# A nanobody interface with Acholeplasma ribosome silencing factor

The target is ribosome silencing factor from Acholeplasma: MQLLQQTIEILEKINAQDITVYEFLEKSPFYDYFVVATVNERASQSAVGYFNETLKSSIKQVEGKGQTGWLLIDLGDIVVHLFGEKDREFYGFDKRFMELKKKI

The starting binder is a nanobody of 116 residues: QLQLVESGGGLVQAGGSLRLSCTASGSVFTMGWFRQGPGKEREFVAYIFVPLGVTYYADSVKGRFTISRDNAKNTLYLQMNSLKSEDTAVYYCAALDDDDVAKSVWGKGTRVTVSS

Computed backbone of the complex, before any changes:
């Protein structure tokens, strides 16, 4: 899927770590994928700018900017979740969605 | 097993308002509304991502519909204002089960009819 590949490439450009894709597809009527990654403060602050550069028309909303260790970038079929390292552990997405993990 | 029960449908005049409810029998992760009008395919209306309270709306309902949730009652609401005849549909509640996120659940639907 082109949008998913573009998303991963953007996250790689900002040096996001542990980029993990959870595949819902027909199991969810709301969205097809979560893309979860770990970011430091610099990467978190620059992320929306990088998404705007190539995927501006796909961005439906951005939540959590500058407030918590959780930044959400809604691309419609793909929802991007960017966490600080401790926040990723706290919210537990990797454990919660383990059975949906897409193999690289 | 997660169950969803909608209520609040009915007959309303154009320009009027109506509030739909959906009560869940268990914990949900994402919860939302779809609708199916006469001769049309089921279409997305709105959802709420429960952990952050983040909401998303179809363009056709933005500014007129508001989705919200009462956590104590485990109930999702859809406040529909400025109703139009094209809003006539069966409205379905849908959710992802918080205990089994690979499983989506649907209600039986509640009918909304908007008359001119």
């Amino acid at each position: 899927m082109q949008l998913l590949q573009q998303t991963i490439e953007i996250l790689e450009k900002i040096n996001a770590q542990d980029i993990t894709v959870y595949e819902f597809l027909e199991k969810s009527p709301f969205y097809d994928y979560f893309v979860v990654a770990t970011v430091n403060e610099r990467a978190s602050q620059s992320a929306v700018g990088y998404f705007n550069e190539t995927l501006k028309s796909s961005i439906k909303q951005v939540e959590g900017k500058g407030q918590t260790g959780w930044l959400l970038i809604d691309l419609g079929d793909i929802v991007v979740h960017l966490f600080g390292e401790k926040d990723r552990e706290f919210y537990g997405f990797d454990k919660r969605f383990m059975e949906l993990k897409k193999k690289i | 097993q997660l169950q969803l029960v909608e209520s609040g449908g009915g007959l309303v005049q154009a320009g009027g308002s109506l509030r739909l409810s959906c009560t869940a029998s268990g914990s949900v992760f994402t919860m939302g509304w779809f609708r199916q009008g006469p001769g049309k395919e089921r279409e997305f209306v709105a959802y709420i991502f429960v952990p952050l309270g983040v909401t998303y709306y179809a363009d056709s309902v933005k500014g007129r519909f508001t989705i919200s949730r009462d956590n104590a009652k485990n109930t999702l609401y859809l406040q529909m204002n400025s109703l139009k005849s094209e809003d006539t549909a069966v409205y379905y509640c849908a959710a992802l089960d918080d205990d089994d996120v690979a499983k989506s659940v649907w209600g039986k639907g509640t009918r909304v009819t908007v008359s001119s």

The site spans three kinds of structure on the target. A loop displays Pro29, Phe30 and Tyr31. Strands carry hydrophobic Phe34, Trp70 and Leu72 alongside polar Gln61, Glu63 and Asp74, and a helical region contributes Arg96, Phe97 and their neighbours. Both chains are numbered sequentially, so nanobody positions follow no antibody convention.

All structures and effects described here are a model's predictions, plausible but untested by experiment. Each round mutates the baseline, meaning the best design so far.

## The loop and its surroundings

In round 1, the p.Leu96Glu variant looks like neither a better nor a worse binder than the baseline in the model. Binder Leu96 rests against target Phe24, Ser28, Phe30 and Tyr31. Glutamate gives up Phe24 and Tyr31 but forms a hydrogen bond to Ser28, which may offset the lost packing. The starting design remains the baseline.

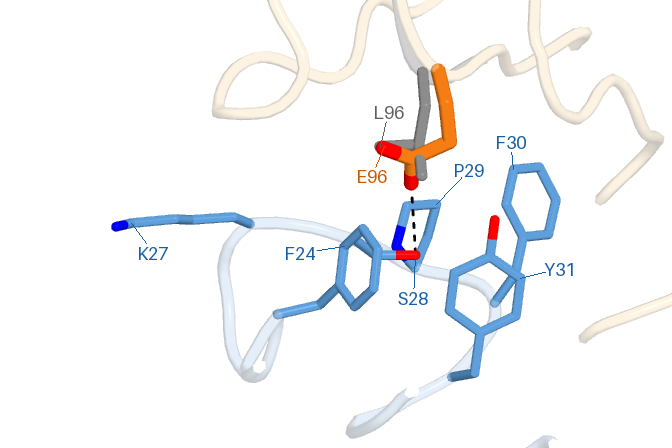
The p.Leu96Glu site, with the old side chain in gray, the new one in orange and target residues, including Phe24, Ser28, Phe30 and Tyr31, in blue. Only one of the repeated predictions is pictured each time, with dashes for its possible hydrogen bonds; the text follows the consensus of the predictions, so the two can differ.

Round 2 pairs p.Phe29Tyr with p.Ser104Gly, and the predicted strength of binding shrinks. Binder Tyr29 keeps the phenylalanine's contacts with target Phe34, Arg96 and Phe97 and adds Phe93. Binder Ser104 only grazes the loop, whereas glycine makes a backbone hydrogen bond with target Lys27. Elsewhere, binder Tyr47 gains a hydrogen bond to target Asp74, and binder Leu96 loses target Phe24. These contacts do not readily explain the decline, though a hydroxyl may be costly to bury among aromatic rings. Neither mutation is kept.

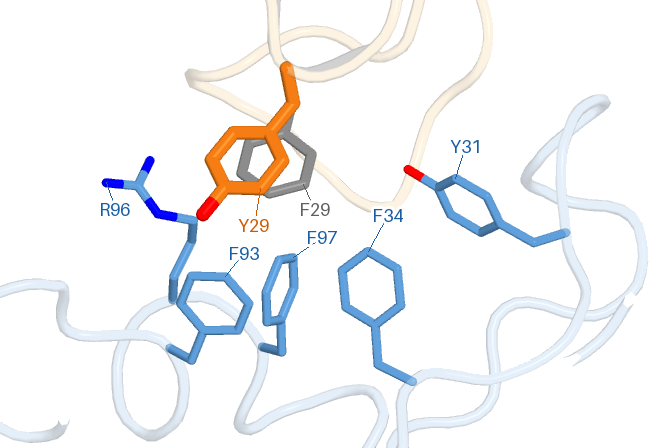
Binder p.Phe29Tyr among target Phe34, Phe93, Arg96 and Phe97.

When round 3 puts p.Val54Asn and p.Ala94Met into the binder, computed affinity falls steeply. Binder residue 54 lies against target Glu63 before and after. Methionine at binder position 94 presses on target Pro29 and Phe30, which alanine scarcely reaches, while binder Trp106 loses Pro29 and binder Leu96 loses target Phe24. The larger side chain may displace its neighbours, but the mutations are not tested separately. Both are dropped.

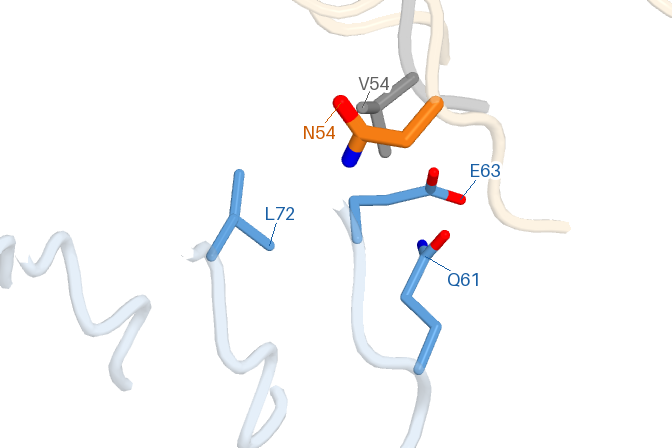
Binder p.Val54Asn beside target Gln61, Glu63 and Leu72.

Against the baseline, the round 4 pair, p.Thr30Val and p.Leu96Phe, is predicted to lose heavily on binding. Valine preserves the packing of binder Thr30 against target Phe30 and Tyr31, but has no hydroxyl for the hydrogen bond to Tyr31. Binder Phe96 meets target Phe24, Lys27 and Ser28, giving up leucine's contacts with Phe30 and Tyr31. Either change could loosen the hold on this aromatic pair, and neither is retained.

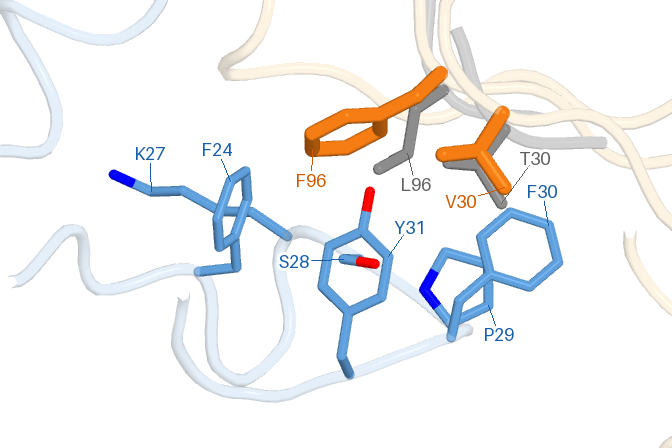
Binder p.Thr30Val and p.Leu96Phe with target Phe24 and the loop from Lys27 to Tyr31.

## The strand face and neighbouring helix

In round 5, the variant with p.Pro51Phe and p.Leu52Met is predicted to perform better against the target than the baseline. Binder Pro51 and Leu52 both lean on target Trp70. Afterwards, Met52 maintains that contact while Phe51 reaches target Tyr91 in a helix, and binder Phe49 exchanges target His81 for Tyr31. Covering a wider aromatic surface is a plausible benefit, although the credit belongs to the pair. Both mutations enter the baseline.

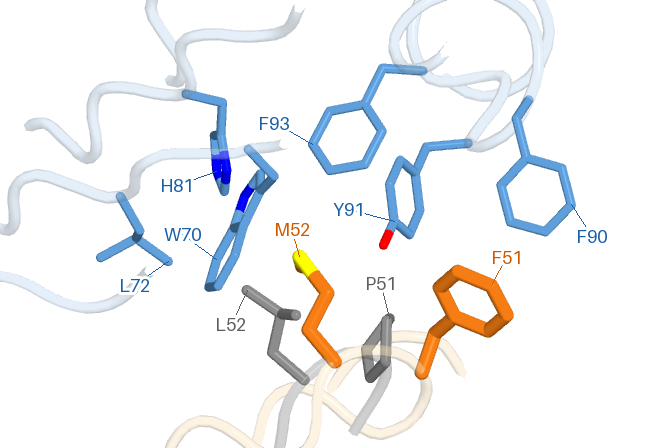
Binder p.Pro51Phe and p.Leu52Met near target Trp70, Phe90, Tyr91 and Phe93.

In round 6, the p.Phe49Met variant looks like a better binder than the baseline in the model. Methionine touches the same target residues as the ring it replaces: Tyr31, Phe34, Leu72 and Val79. Binder Met52 also gains target Tyr91. A flexible hydrophobic chain may fit this patch more comfortably than a rigid ring and let its neighbours settle. The mutation is carried forward.

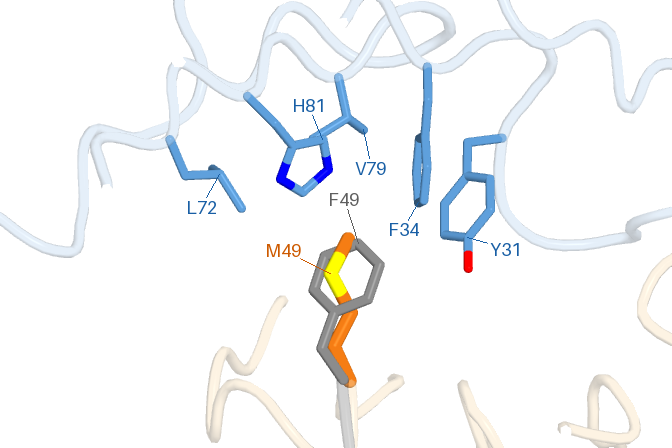
Binder p.Phe49Met with target Tyr31, Phe34, Leu72, Val79 and His81.

For p.Thr55Arg in round 7, the expected strength of binding persists. Binder Thr55 has a backbone hydrogen bond to target Gln61, whereas arginine makes only glancing contact there. The position seems to contribute little, and the baseline keeps threonine.

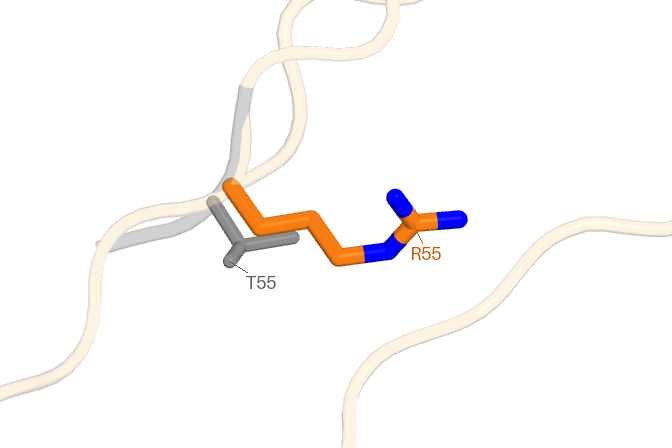
Binder p.Thr55Arg, with no target residue near enough to be drawn.

## Around target Phe30 and Tyr31

When round 8 introduces p.Ala95Leu, predicted affinity falls sharply. Binder Ala95 only brushes target Phe30. The variant cannot be placed reliably on the target, so its contacts offer no explanation. Leucine may simply be too large for this position in the nanobody, and alanine stays.

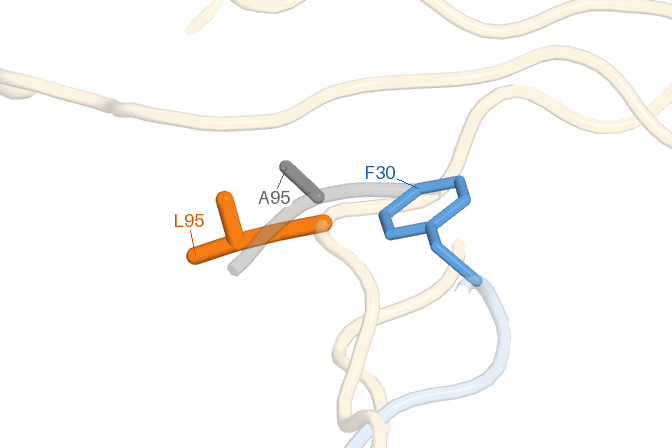
Binder p.Ala95Leu, laid onto the baseline's pose, beside target Phe30.

In round 9, p.Thr30Trp with p.Val101Ile is expected to lose to the baseline on binding by a wide margin. Binder Trp30 still forms a hydrogen bond to target Tyr31, but its packing shifts from Phe30 and Tyr31 to Pro29 and Phe30. Binder Ile101 retains valine's contacts with target Phe97 and Leu100. Although contacts appear elsewhere, binder Met49 loses target Tyr31 and Val79, and binder Phe51 loses target Tyr91. The bulky indole may push the interface out of register, though isoleucine could share the blame. Both are discarded.

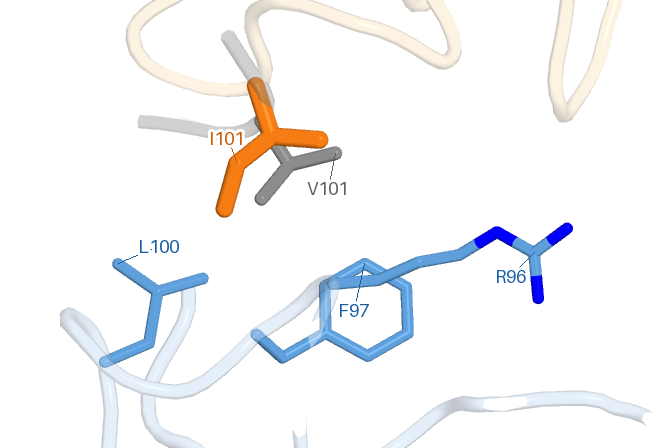
Binder p.Val101Ile beside target Arg96, Phe97 and Leu100.

The p.Tyr47Ile variant of round 10 is predicted to perform far worse against the target than the baseline. Binder Tyr47 spans target Phe30 and Tyr31, whereas isoleucine reaches only Phe30. A short, branched side chain apparently cannot cover both rings, so hydrophobicity alone seems insufficient here. Tyrosine remains.

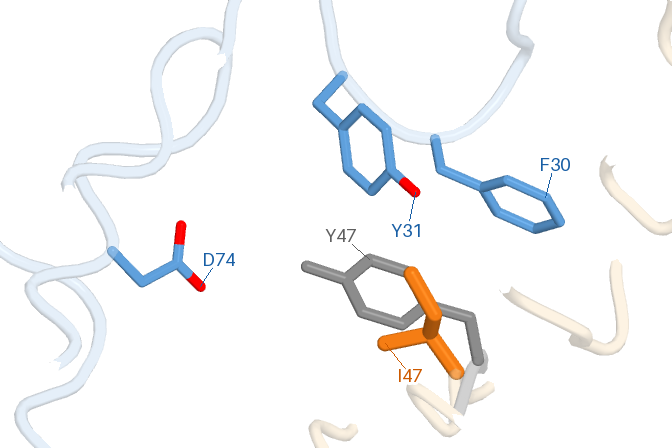
Binder p.Tyr47Ile with target Phe30, Tyr31 and Asp74.

## The helical region and the loop's flanks

In round 11, the modelled variant with p.Phe29Leu and p.Ala102Gly looks like a worse binder than the baseline. Binder Phe29 nestles among target Phe34, Phe93, Arg96 and Phe97; leucine keeps only Phe97 and picks up Phe24. Glycine at binder position 102 loses alanine's packing and backbone hydrogen bond with target Glu99, and several other contacts rearrange. An underfilled aromatic pocket and a more flexible binder loop are both possible causes. The pair is dropped.

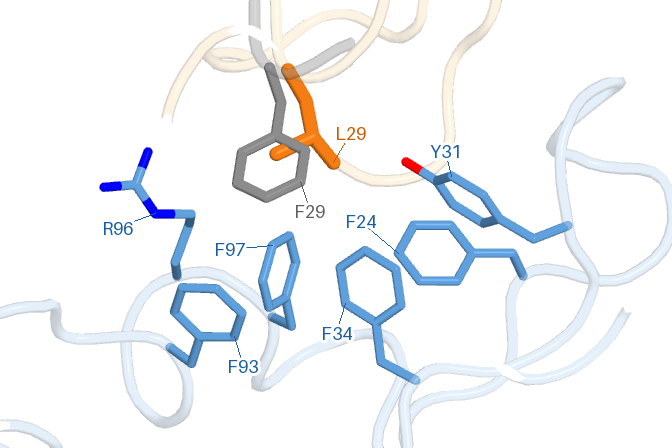
Binder p.Phe29Leu among target Phe24, Phe34, Phe93, Arg96 and Phe97.

With p.Tyr47Phe and p.Ser104Arg in round 12, the computed strength of binding shrinks. Binder Phe47 still covers target Phe30 and Tyr31. Binder Arg104 lies along target Lys27 and Pro29, and bonds to the backbone of Glu26 where serine bonds to that of Lys27. Meanwhile, binder Tyr56 trades target Lys60 for Asp74, and binder Val101 loses target Leu100. The cost could come from the missing hydroxyl or from accommodating arginine. Neither mutation is kept.

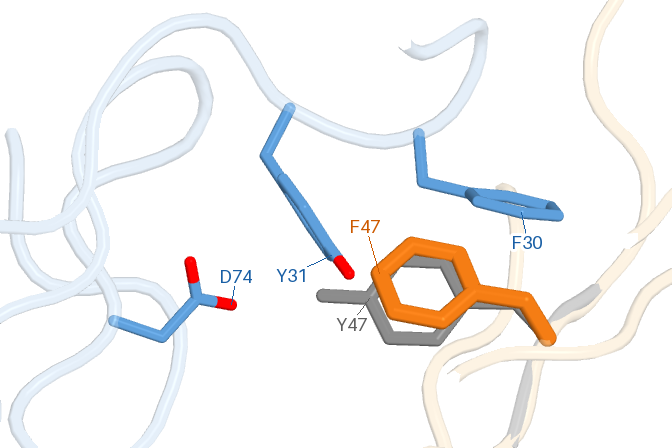
Binder p.Tyr47Phe facing target Phe30, Tyr31 and Asp74.

When round 13 puts p.Met31Thr and p.Phe51Lys into the binder, predicted affinity holds. Binder residue 31 has little contact with target Phe30 in either form. Binder Lys51 preserves the contact with target Tyr91, probably through its hydrocarbon stem, but brings a positive charge near target Arg96. Binder Ala102 also gains target Lys27. A ring at binder position 51 thus appears dispensable, but the baseline is unchanged.

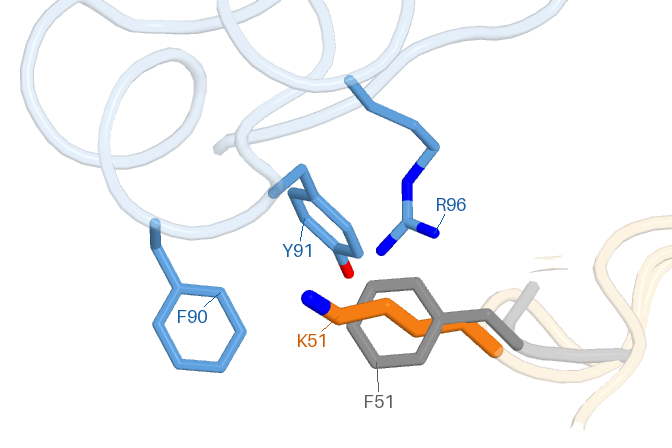
Binder p.Phe51Lys near target Phe90, Tyr91 and Arg96.

In round 14, p.Tyr47Arg is predicted to tie with the baseline on binding. Like tyrosine, binder Arg47 stretches across target Phe30 and Tyr31, and it adds a salt bridge to target Asp74. That gain may be offset as binder Met49 loses target Val79 and binder Leu96 loses target Ser28. Together, the variants at position 47 suggest a preference for a long side chain, perhaps with a polar tip. Tyrosine stays.

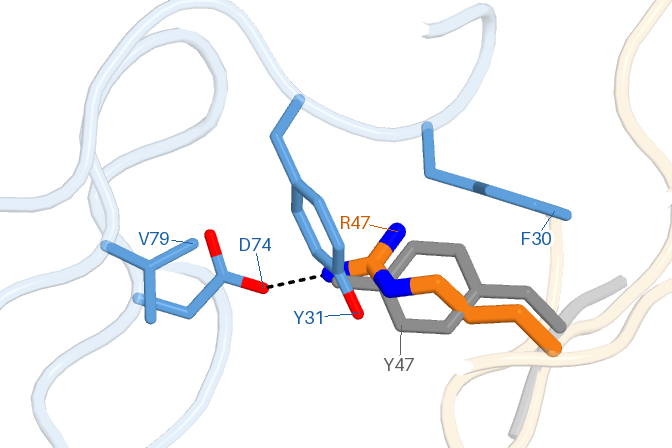
Binder p.Tyr47Arg with target Phe30, Tyr31, Asp74 and Val79.

In round 15, the p.Leu96Gln variant is expected to perform on par with the baseline. Glutamine retains leucine's contacts with target Phe24 and Tyr31, gives up Ser28 and Phe30, and forms a hydrogen bond to Tyr31. As with glutamate, a polar interaction seems able to replace some packing here. The baseline keeps leucine.

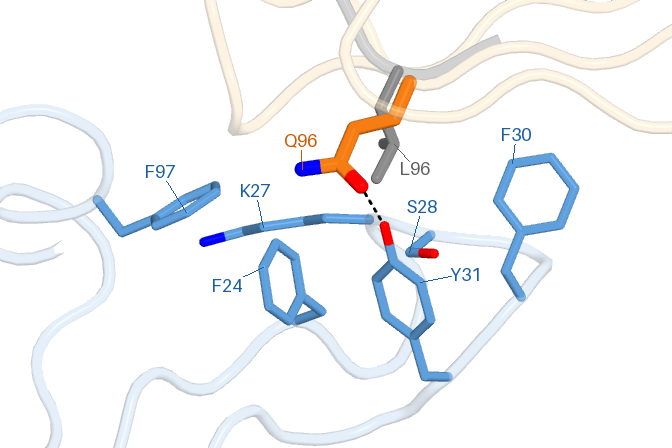
Binder p.Leu96Gln beside target Phe24, Ser28, Phe30 and Tyr31.

## The polar edge of the strands

In round 16, the modelled variant with p.Val54Pro and p.Val101Pro looks like a much worse binder than the baseline. Binder residue 54 keeps target Trp70 and Leu72 but loses Glu63, while binder residue 101 keeps target Phe97 but loses Leu100. Proline also restricts the backbone and removes its amide hydrogen, so either mutation may distort the binder locally. Both are discarded.

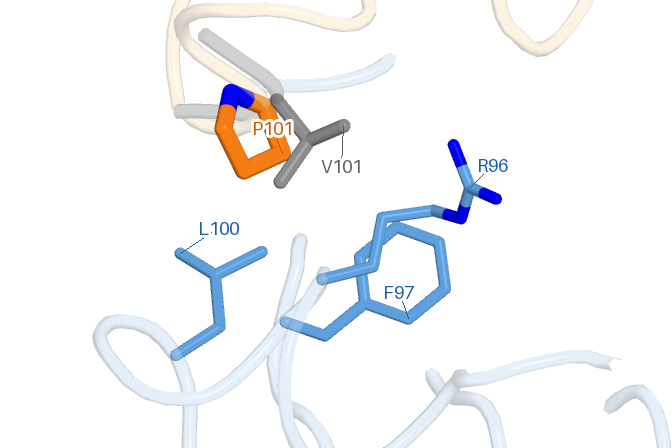
Binder p.Val101Pro beside target Arg96, Phe97 and Leu100.

For p.Val54Tyr with p.Ala102Ser in round 17, the predicted strength of binding grows. Binder Tyr54 retains valine's contacts with target Glu63, Trp70 and Leu72, and adds packing and hydrogen bonds with Gln61 and Asp74. Binder residue 102 leaves target Glu99 for Lys27, and binder Leu96 loses target Ser28. A ring bearing a hydroxyl plausibly suits this boundary between hydrophobic and polar surface, although its effect is not separated from that of serine. Both mutations join the baseline.

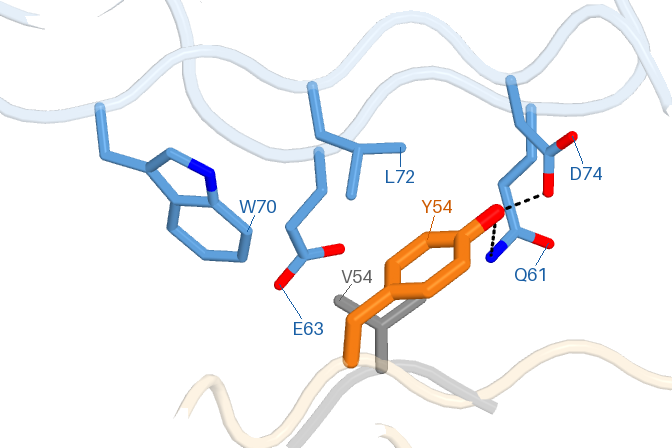
Binder p.Val54Tyr among target Gln61, Glu63, Trp70, Leu72 and Asp74.

When round 18 introduces p.Gly32Gln and p.Tyr56Gln, computed affinity falls steeply. Binder Tyr56 lies against target Lys60 and Gln61, whereas glutamine only skims Lys60 and Asp74. Binder residue 32 hardly meets target Phe30 in either form, yet nearby binder Thr30 loses its packing on target Phe30 and Tyr31 along with its hydrogen bond. Crowding at position 32, removal of the ring at 56, or both may outweigh the contacts gained elsewhere. Neither is kept.

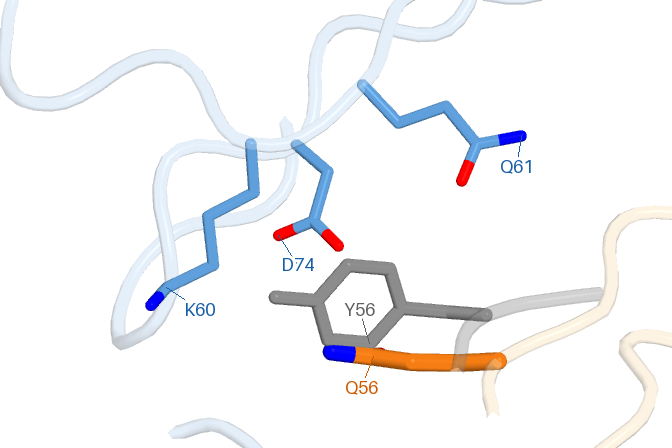
Binder p.Tyr56Gln near target Lys60, Gln61 and Asp74.

## The interface as a whole

The best design comes from round 17 and carries p.Phe49Met, p.Pro51Phe, p.Leu52Met, p.Val54Tyr and p.Ala102Ser. It is predicted to bind far better than the starting nanobody, with a confidently modelled interface.

Its sequence is: QLQLVESGGGLVQAGGSLRLSCTASGSVFTMGWFRQGPGKEREFVAYIMVFMGYTYYADSVKGRFTISRDNAKNTLYLQMNSLKSEDTAVYYCAALDDDDVSKSVWGKGTRVTVSS

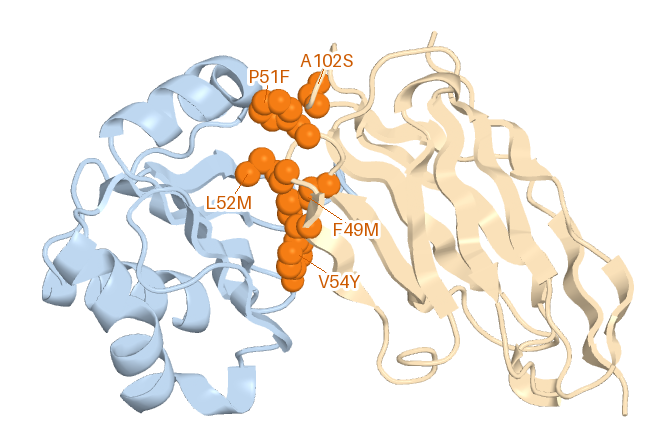
The final complex, with the target in pale blue, the binder in pale orange and side chains that differ from the start as orange spheres.

On the target's strands and adjoining helix, the predictions favor broad, adaptable hydrophobic coverage. Flexible binder Met49 fits against target Phe34, Leu72 and Val79, while binder Phe51 and Met52 together cover target Trp70, Phe83, Phe90, Tyr91 and Phe93. At the polar edge, binder Tyr54, favored together with Ser102, combines packing with hydrogen bonds to target Gln61 and Asp74.

At target Phe30 and Tyr31, the predictions favor a small hydrogen-bonding residue at binder position 30 and a long one, tyrosine or arginine, at 47. They also support keeping binder Phe29 and Val101 against target Phe97, and binder Tyr56 against target Lys60, although the evidence for these and for Thr30 comes from paired mutations. Binder positions 51, 55 and 96 accept some polar replacements without a predicted gain.

The changes to avoid, according to the predictions, are a short branched side chain at binder position 47 and added bulk at Ala95. With less certainty, they also disfavor enlarging binder Thr30, Gly32 or Ala94 beside the target loop, and placing prolines at binder positions 54 and 101.